A tryptophan, the only one in the target's sequence, sits on a strand just past a closely spaced pair of cysteines. The target is a Fur family transcriptional regulator from Marinobacter, possibly one domain of it, and the binder was a nanobody. All structures and outcomes here were computed, so the verdicts reflect modelled interfaces and no measured affinity.

Target sequence: MDKLTANQRRVLEVLQQADAPLGAYAILKETGFRGATQVYRALDRLGDLGFVRKLESLNSFIACSDRGKASPAAFLICDQCGWIREFVDAREIAELQASLGQSDFQVVRAVVELHGICSSCAGRKTHAEKVSTSNRSRQV

Starting nanobody: EVKLVESGGGLVQPGGSLRLSCAASGSGSSFNVMGWYRQTPGKQRDLVADITSKGNTNYGDSVKGRFTISRDNTKNTVYLQMNSLKPEDTAVYYCYGRKPLGGEYWGQGTQVTVSS

Numbering is sequential along each chain, without an antibody scheme. Each variant was built on the baseline, the best design up to that point, and compared with it. The starting baseline could not be placed on the target with confidence.

N56→S/R98→D was predicted to be damaging. It shortened a polar side chain in the binder's CDR2 and reversed a charge in CDR3. The nanobody had no reliable placement before or after, so contacts could not explain the decline.

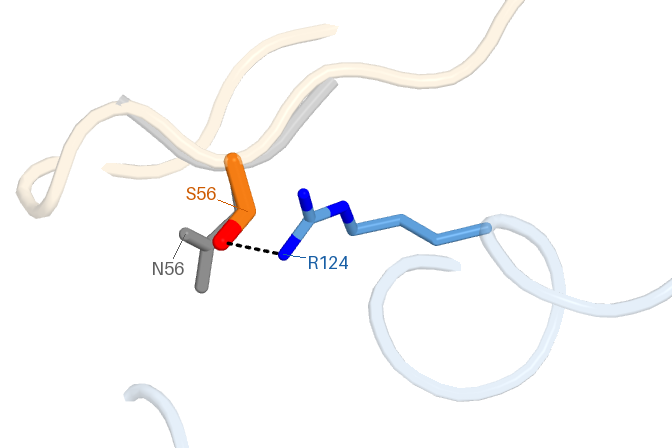
N56→S near target R124, with the old binder laid onto the new pose; close-ups show old side chains in gray, new ones in orange and target residues in blue. Throughout, dashed lines are the polar contacts of just the one model drawn; the text goes by what most predictions agree on, which may be fewer bonds.

P100→L/L101→D, in CDR3, was also predicted to be damaging. A rigid proline became a flexible leucine and its hydrophobic neighbor became an acid, but the binding mode stayed too uncertain to blame either change.

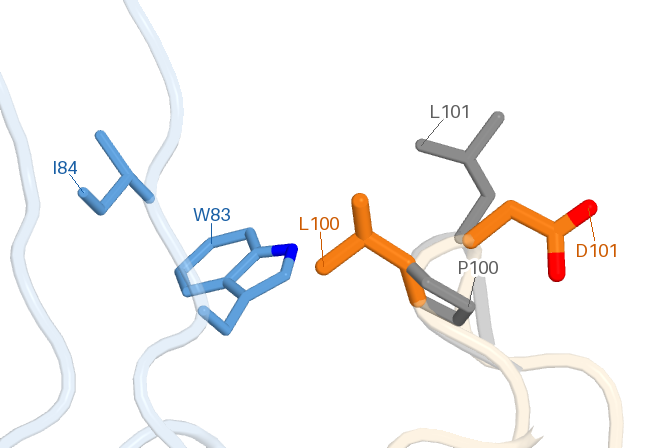
P100→L/L101→D with target W83 and I84, the old binder laid onto the new pose.

T57→Q was predicted to be tolerated, performing about as well as the baseline. The longer polar side chain in CDR2 found no consistent partner on the target, and the change was not kept.

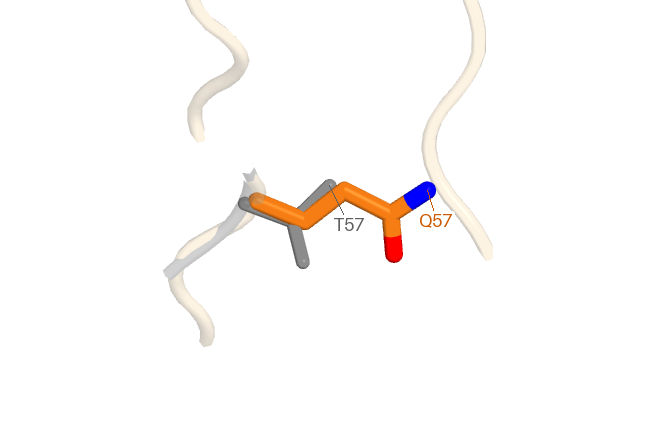
T57→Q with the old binder laid onto the new pose and no target residue close enough to draw.

For Y59→V/P100→D, the predicted effect was damaging. CDR2 lost an aromatic ring and CDR3 exchanged its proline for an acid. The nanobody still had no settled position, leaving the cause unclear.

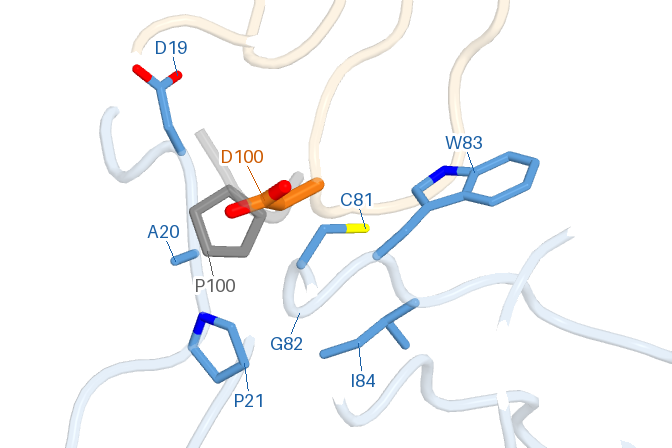
P100→D with target D19, A20, P21 and C81 through I84.

Y59→R was predicted to be tolerated, with no real gain or loss. The new arginine in CDR2 formed no lasting contact with the target, and the starting sequence remained the baseline.

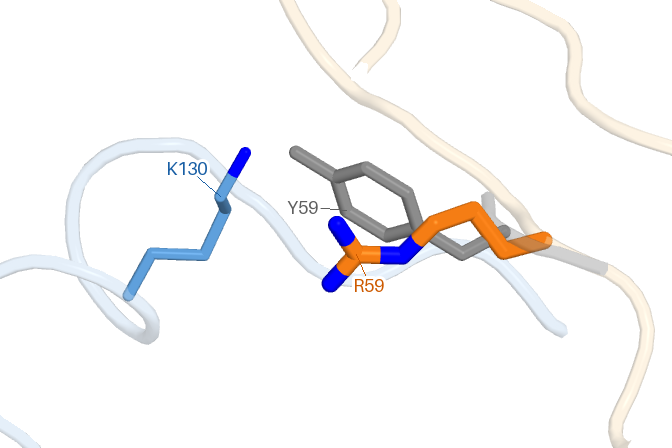
Y59→R with target K130.

G103→R was predicted to be strongly advantageous. Where CDR3 had offered no side chain, an arginine now lay against D19, in a target loop, and formed a salt bridge with it. This long, positive side chain probably supplied an anchor that the poorly placed nanobody had lacked. The variant became the baseline.

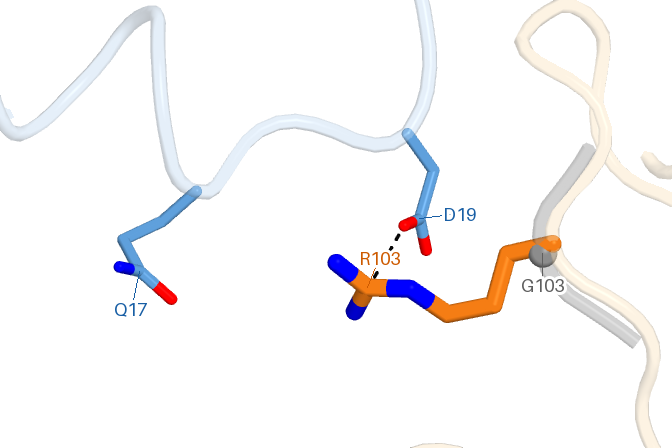
G103→R with target Q17 and D19.

N32→I/N56→A was predicted to be advantageous, and both changes were carried forward. In CDR1, N32 had rested on target C81 and hydrogen-bonded to its backbone. Isoleucine gave up that bond but spread across C81, G82 and the tryptophan, W83, a surface suited to a nonpolar side chain. In CDR2, N56 had only grazed target Q80, R124, T126 and H127, whereas alanine settled against R124. Closer packing at either position could account for the gain.

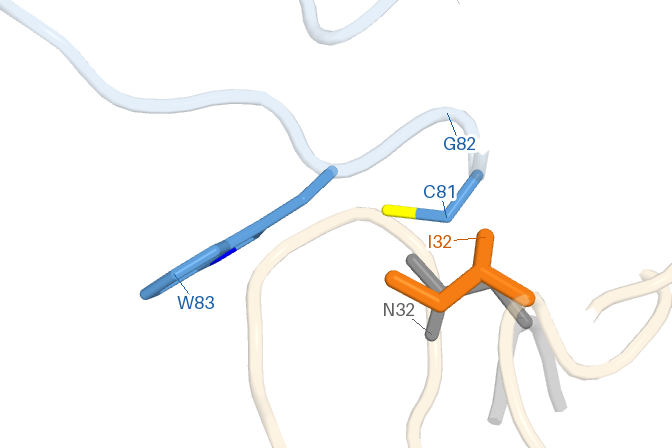
N32→I with target C81, G82 and W83.

A56→N/G102→F was predicted to be severely damaging, and was dropped. Binder A56 had packed against target R124, and G102 in CDR3 had just brushed W83. After the changes, the nanobody could no longer be placed reliably. An earlier baseline had docked with N56, which suggested that the bulky phenylalanine was the greater problem, although it was never tested alone.

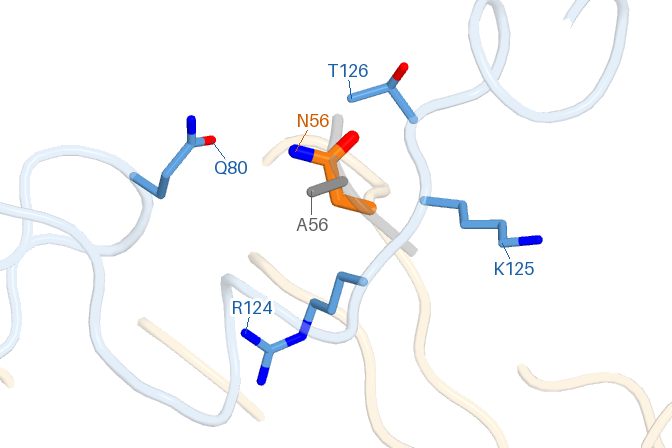
A56→N with target Q80, R124, K125 and T126.

The prediction for T57→D/Y105→W was advantageous, and this pair entered the baseline. Like threonine, the aspartate in CDR2 packed against target K130 and shared a backbone hydrogen bond with K125, but its charge added a salt bridge to K130. In CDR3, tryptophan kept the tyrosine's packing on target D19 while losing its hydrogen bond. Binder A56 also gained contact with target T126. The new charge pair was a plausible source of the gain, but the larger ring may have contributed.

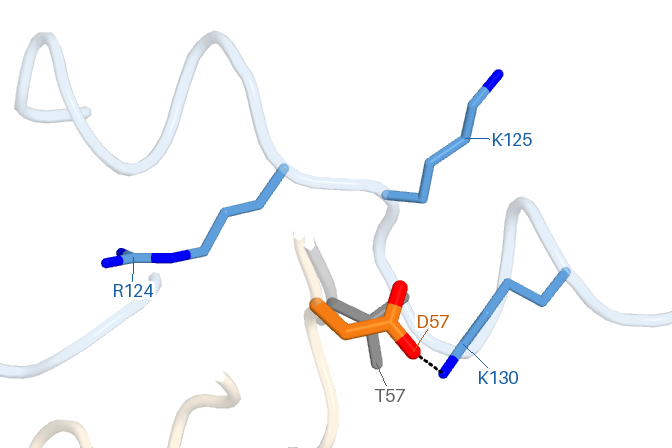
T57→D with target R124, K125 and K130.

D50→W/N58→T, both in CDR2, was predicted to be severely damaging. Binder D50 had formed a salt bridge with target R124, and N58 had packed against the same arginine. The tryptophan lay on target S120 instead, and the threonine made no dependable contact. The nanobody shifted, with its V33 and T52 leaving R124 and its A56 leaving T126. The packing around the arginine seemed to have come apart as a unit, and the variant was discarded.

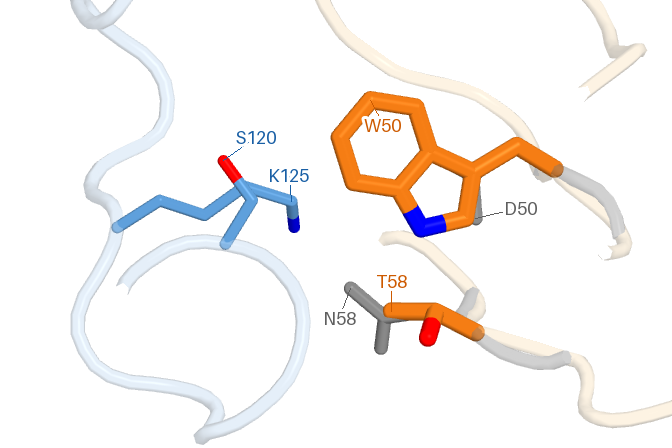
D50→W/N58→T with target S120 and K125, the old binder laid onto the new pose.

Severe damage was also predicted for T52→S/R103→P. In CDR2, T52 had packed against target C81 and R124, while serine, a methyl group smaller, hardly reached R124. Proline in CDR3 gave up the salt bridge to target D19. Elsewhere, binder I32 lost target G82, and binder K54 lost its hydrogen bond to the backbone of D79. Some contacts appeared: binder S29 hydrogen-bonded to D19, K99 formed a salt bridge with it, and N58 packed on target G123. These evidently did not offset the losses, and the baseline stood.

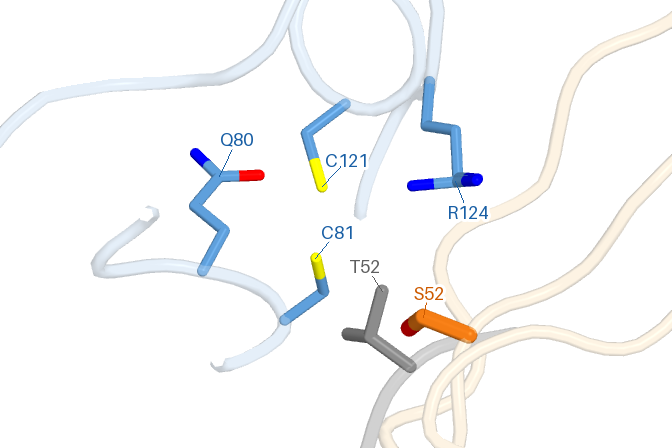
T52→S with target Q80, C81, C121 and R124.

S53→L was predicted to be tolerated, with essentially no change in outcome. Neither serine nor leucine engaged the target consistently from this CDR2 position, so the added bulk apparently had nothing to pack against. Serine was retained.

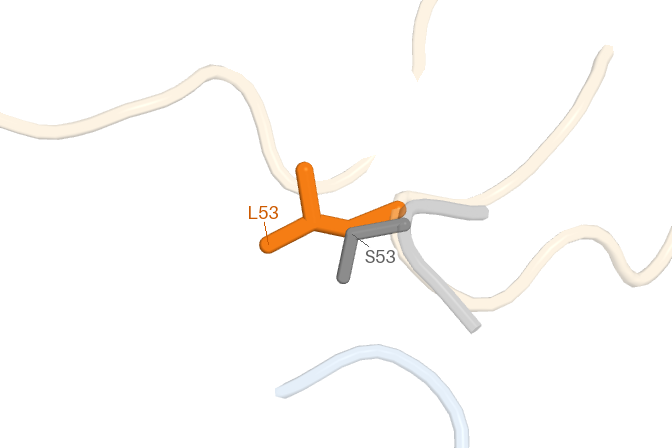
S53→L, with no target residue near enough to be drawn.

I32→L/G102→L was predicted to be severely damaging and was not adopted. Binder I32 had covered target C81, G82 and W83, with G102 lightly touching W83, and the variant had no trustworthy placement. Leucine branches differently from isoleucine and may have fitted that patch poorly. However, this was also the second time the pose had dissolved with a large residue at binder position 102, hinting that the loop needed glycine's small size or flexibility.

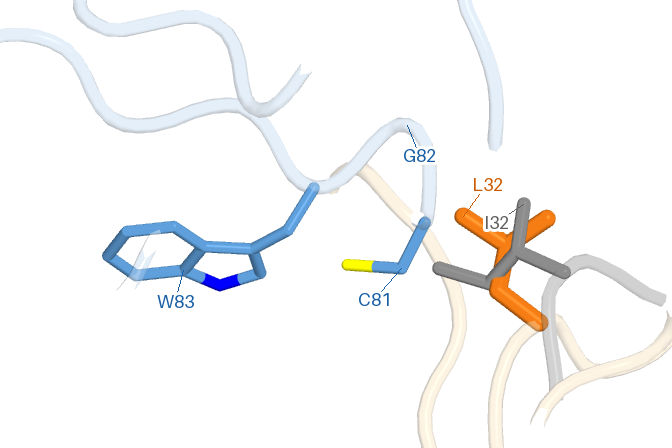
I32→L with target C81, G82 and W83.

With A56→K/R103→G, the predicted result was severely damaging. Alanine had fitted against target R124 and T126, whereas lysine only skimmed Q80 and T126, and binder V33 lost its hold on R124. A long, positive side chain was probably ill suited to a spot beside an arginine. Glycine meanwhile removed the salt bridge to target D19, undoing the earlier large gain. Either change could have contributed, and neither was kept.

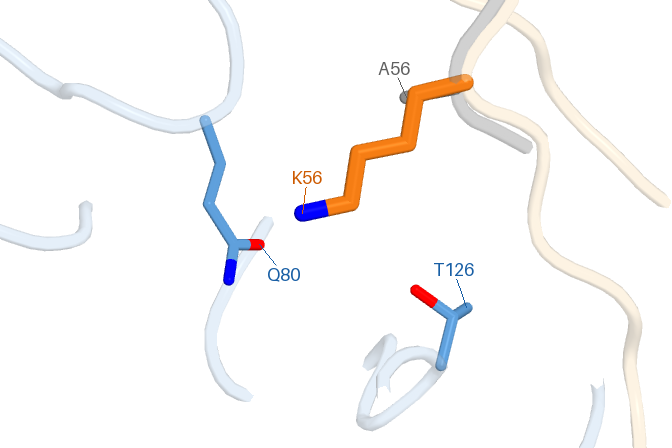
A56→K with target Q80 and T126, the old binder laid onto the new pose.

P100→T/R103→L, in CDR3, was predicted to be damaging. Proline had packed on target A20 and made a backbone hydrogen bond with I84. Threonine kept both, added a backbone bond to D19, and packed on P21 and I84 too. Binder S29 again hydrogen-bonded to target D19, and K99 formed a salt bridge with it. Leucine, however, scarcely touched D19. Losing the arginine's charge pair probably outweighed the additions, so the baseline was unchanged.

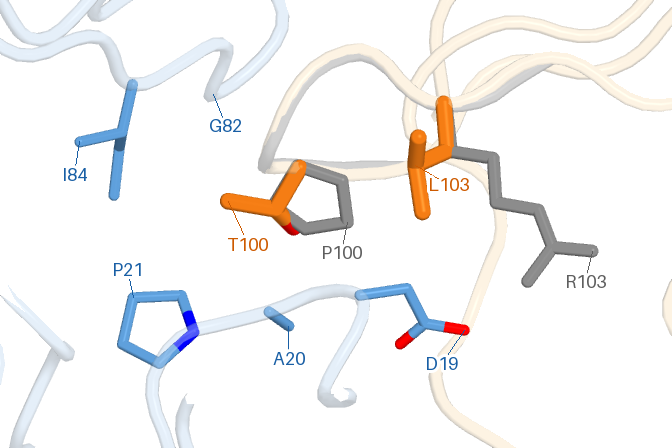
P100→T/R103→L with target D19, A20, P21, G82 and I84.

D50→Y on its own was predicted to be severely damaging, and was dropped. The salt bridge to target R124 gave way to packing on S120 and a hydrogen bond to its backbone. As in the variant with tryptophan here, the nanobody shifted, its V33 and T52 came off R124, and its A56 came off T126. This single change showed the importance of binder D50, though lost charge and added bulk could not be told apart.

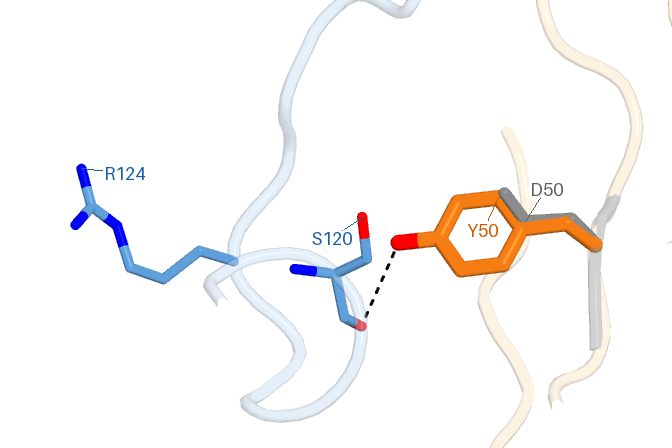
D50→Y with target S120 and R124, the old binder laid onto the new pose.

The best design overall carried N32→I/N56→A/T57→D/G103→R/Y105→W. It was predicted to be far better than the start, with moderate confidence in its modelled interface.

Final nanobody: EVKLVESGGGLVQPGGSLRLSCAASGSGSSFIVMGWYRQTPGKQRDLVADITSKGADNYGDSVKGRFTISRDNTKNTVYLQMNSLKPEDTAVYYCYGRKPLGREWWGQGTQVTVSS

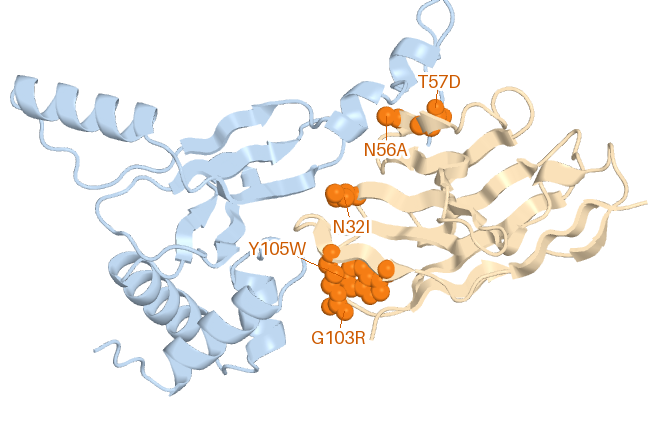
The whole final complex, with the target in pale blue, the binder in pale orange and side chains that differ from the start as orange spheres.

The predictions favored a binder with opposite charges facing target D19 and R124. At D19, that meant arginine at binder position 103, supported by packing from K99 and W105. At R124, it meant aspartate at binder position 50, with the modestly sized V33, T52, A56 and N58 packed around the arginine. A further acid at binder position 57, paired with target K130, belonged to an improved variant but was not tested alone.

The rest of the modelled interface relied on nonpolar packing and backbone hydrogen bonds. Binder I32 covered target C81 through W83, while L101 lay against D19, A20, P21, I62 and I84. Binder P100 and L101 also bonded, backbone to backbone, with target I84 and D19 respectively.

The clearest things to avoid were an aromatic ring in place of binder D50 and the loss of R103. Bulk at binder position 102, a longer side chain at 56 and a smaller one at 52 also looked unfavorable, though each was seen only alongside another change. Leucine at position 53, which made no steady contact, brought neither predicted benefit nor harm.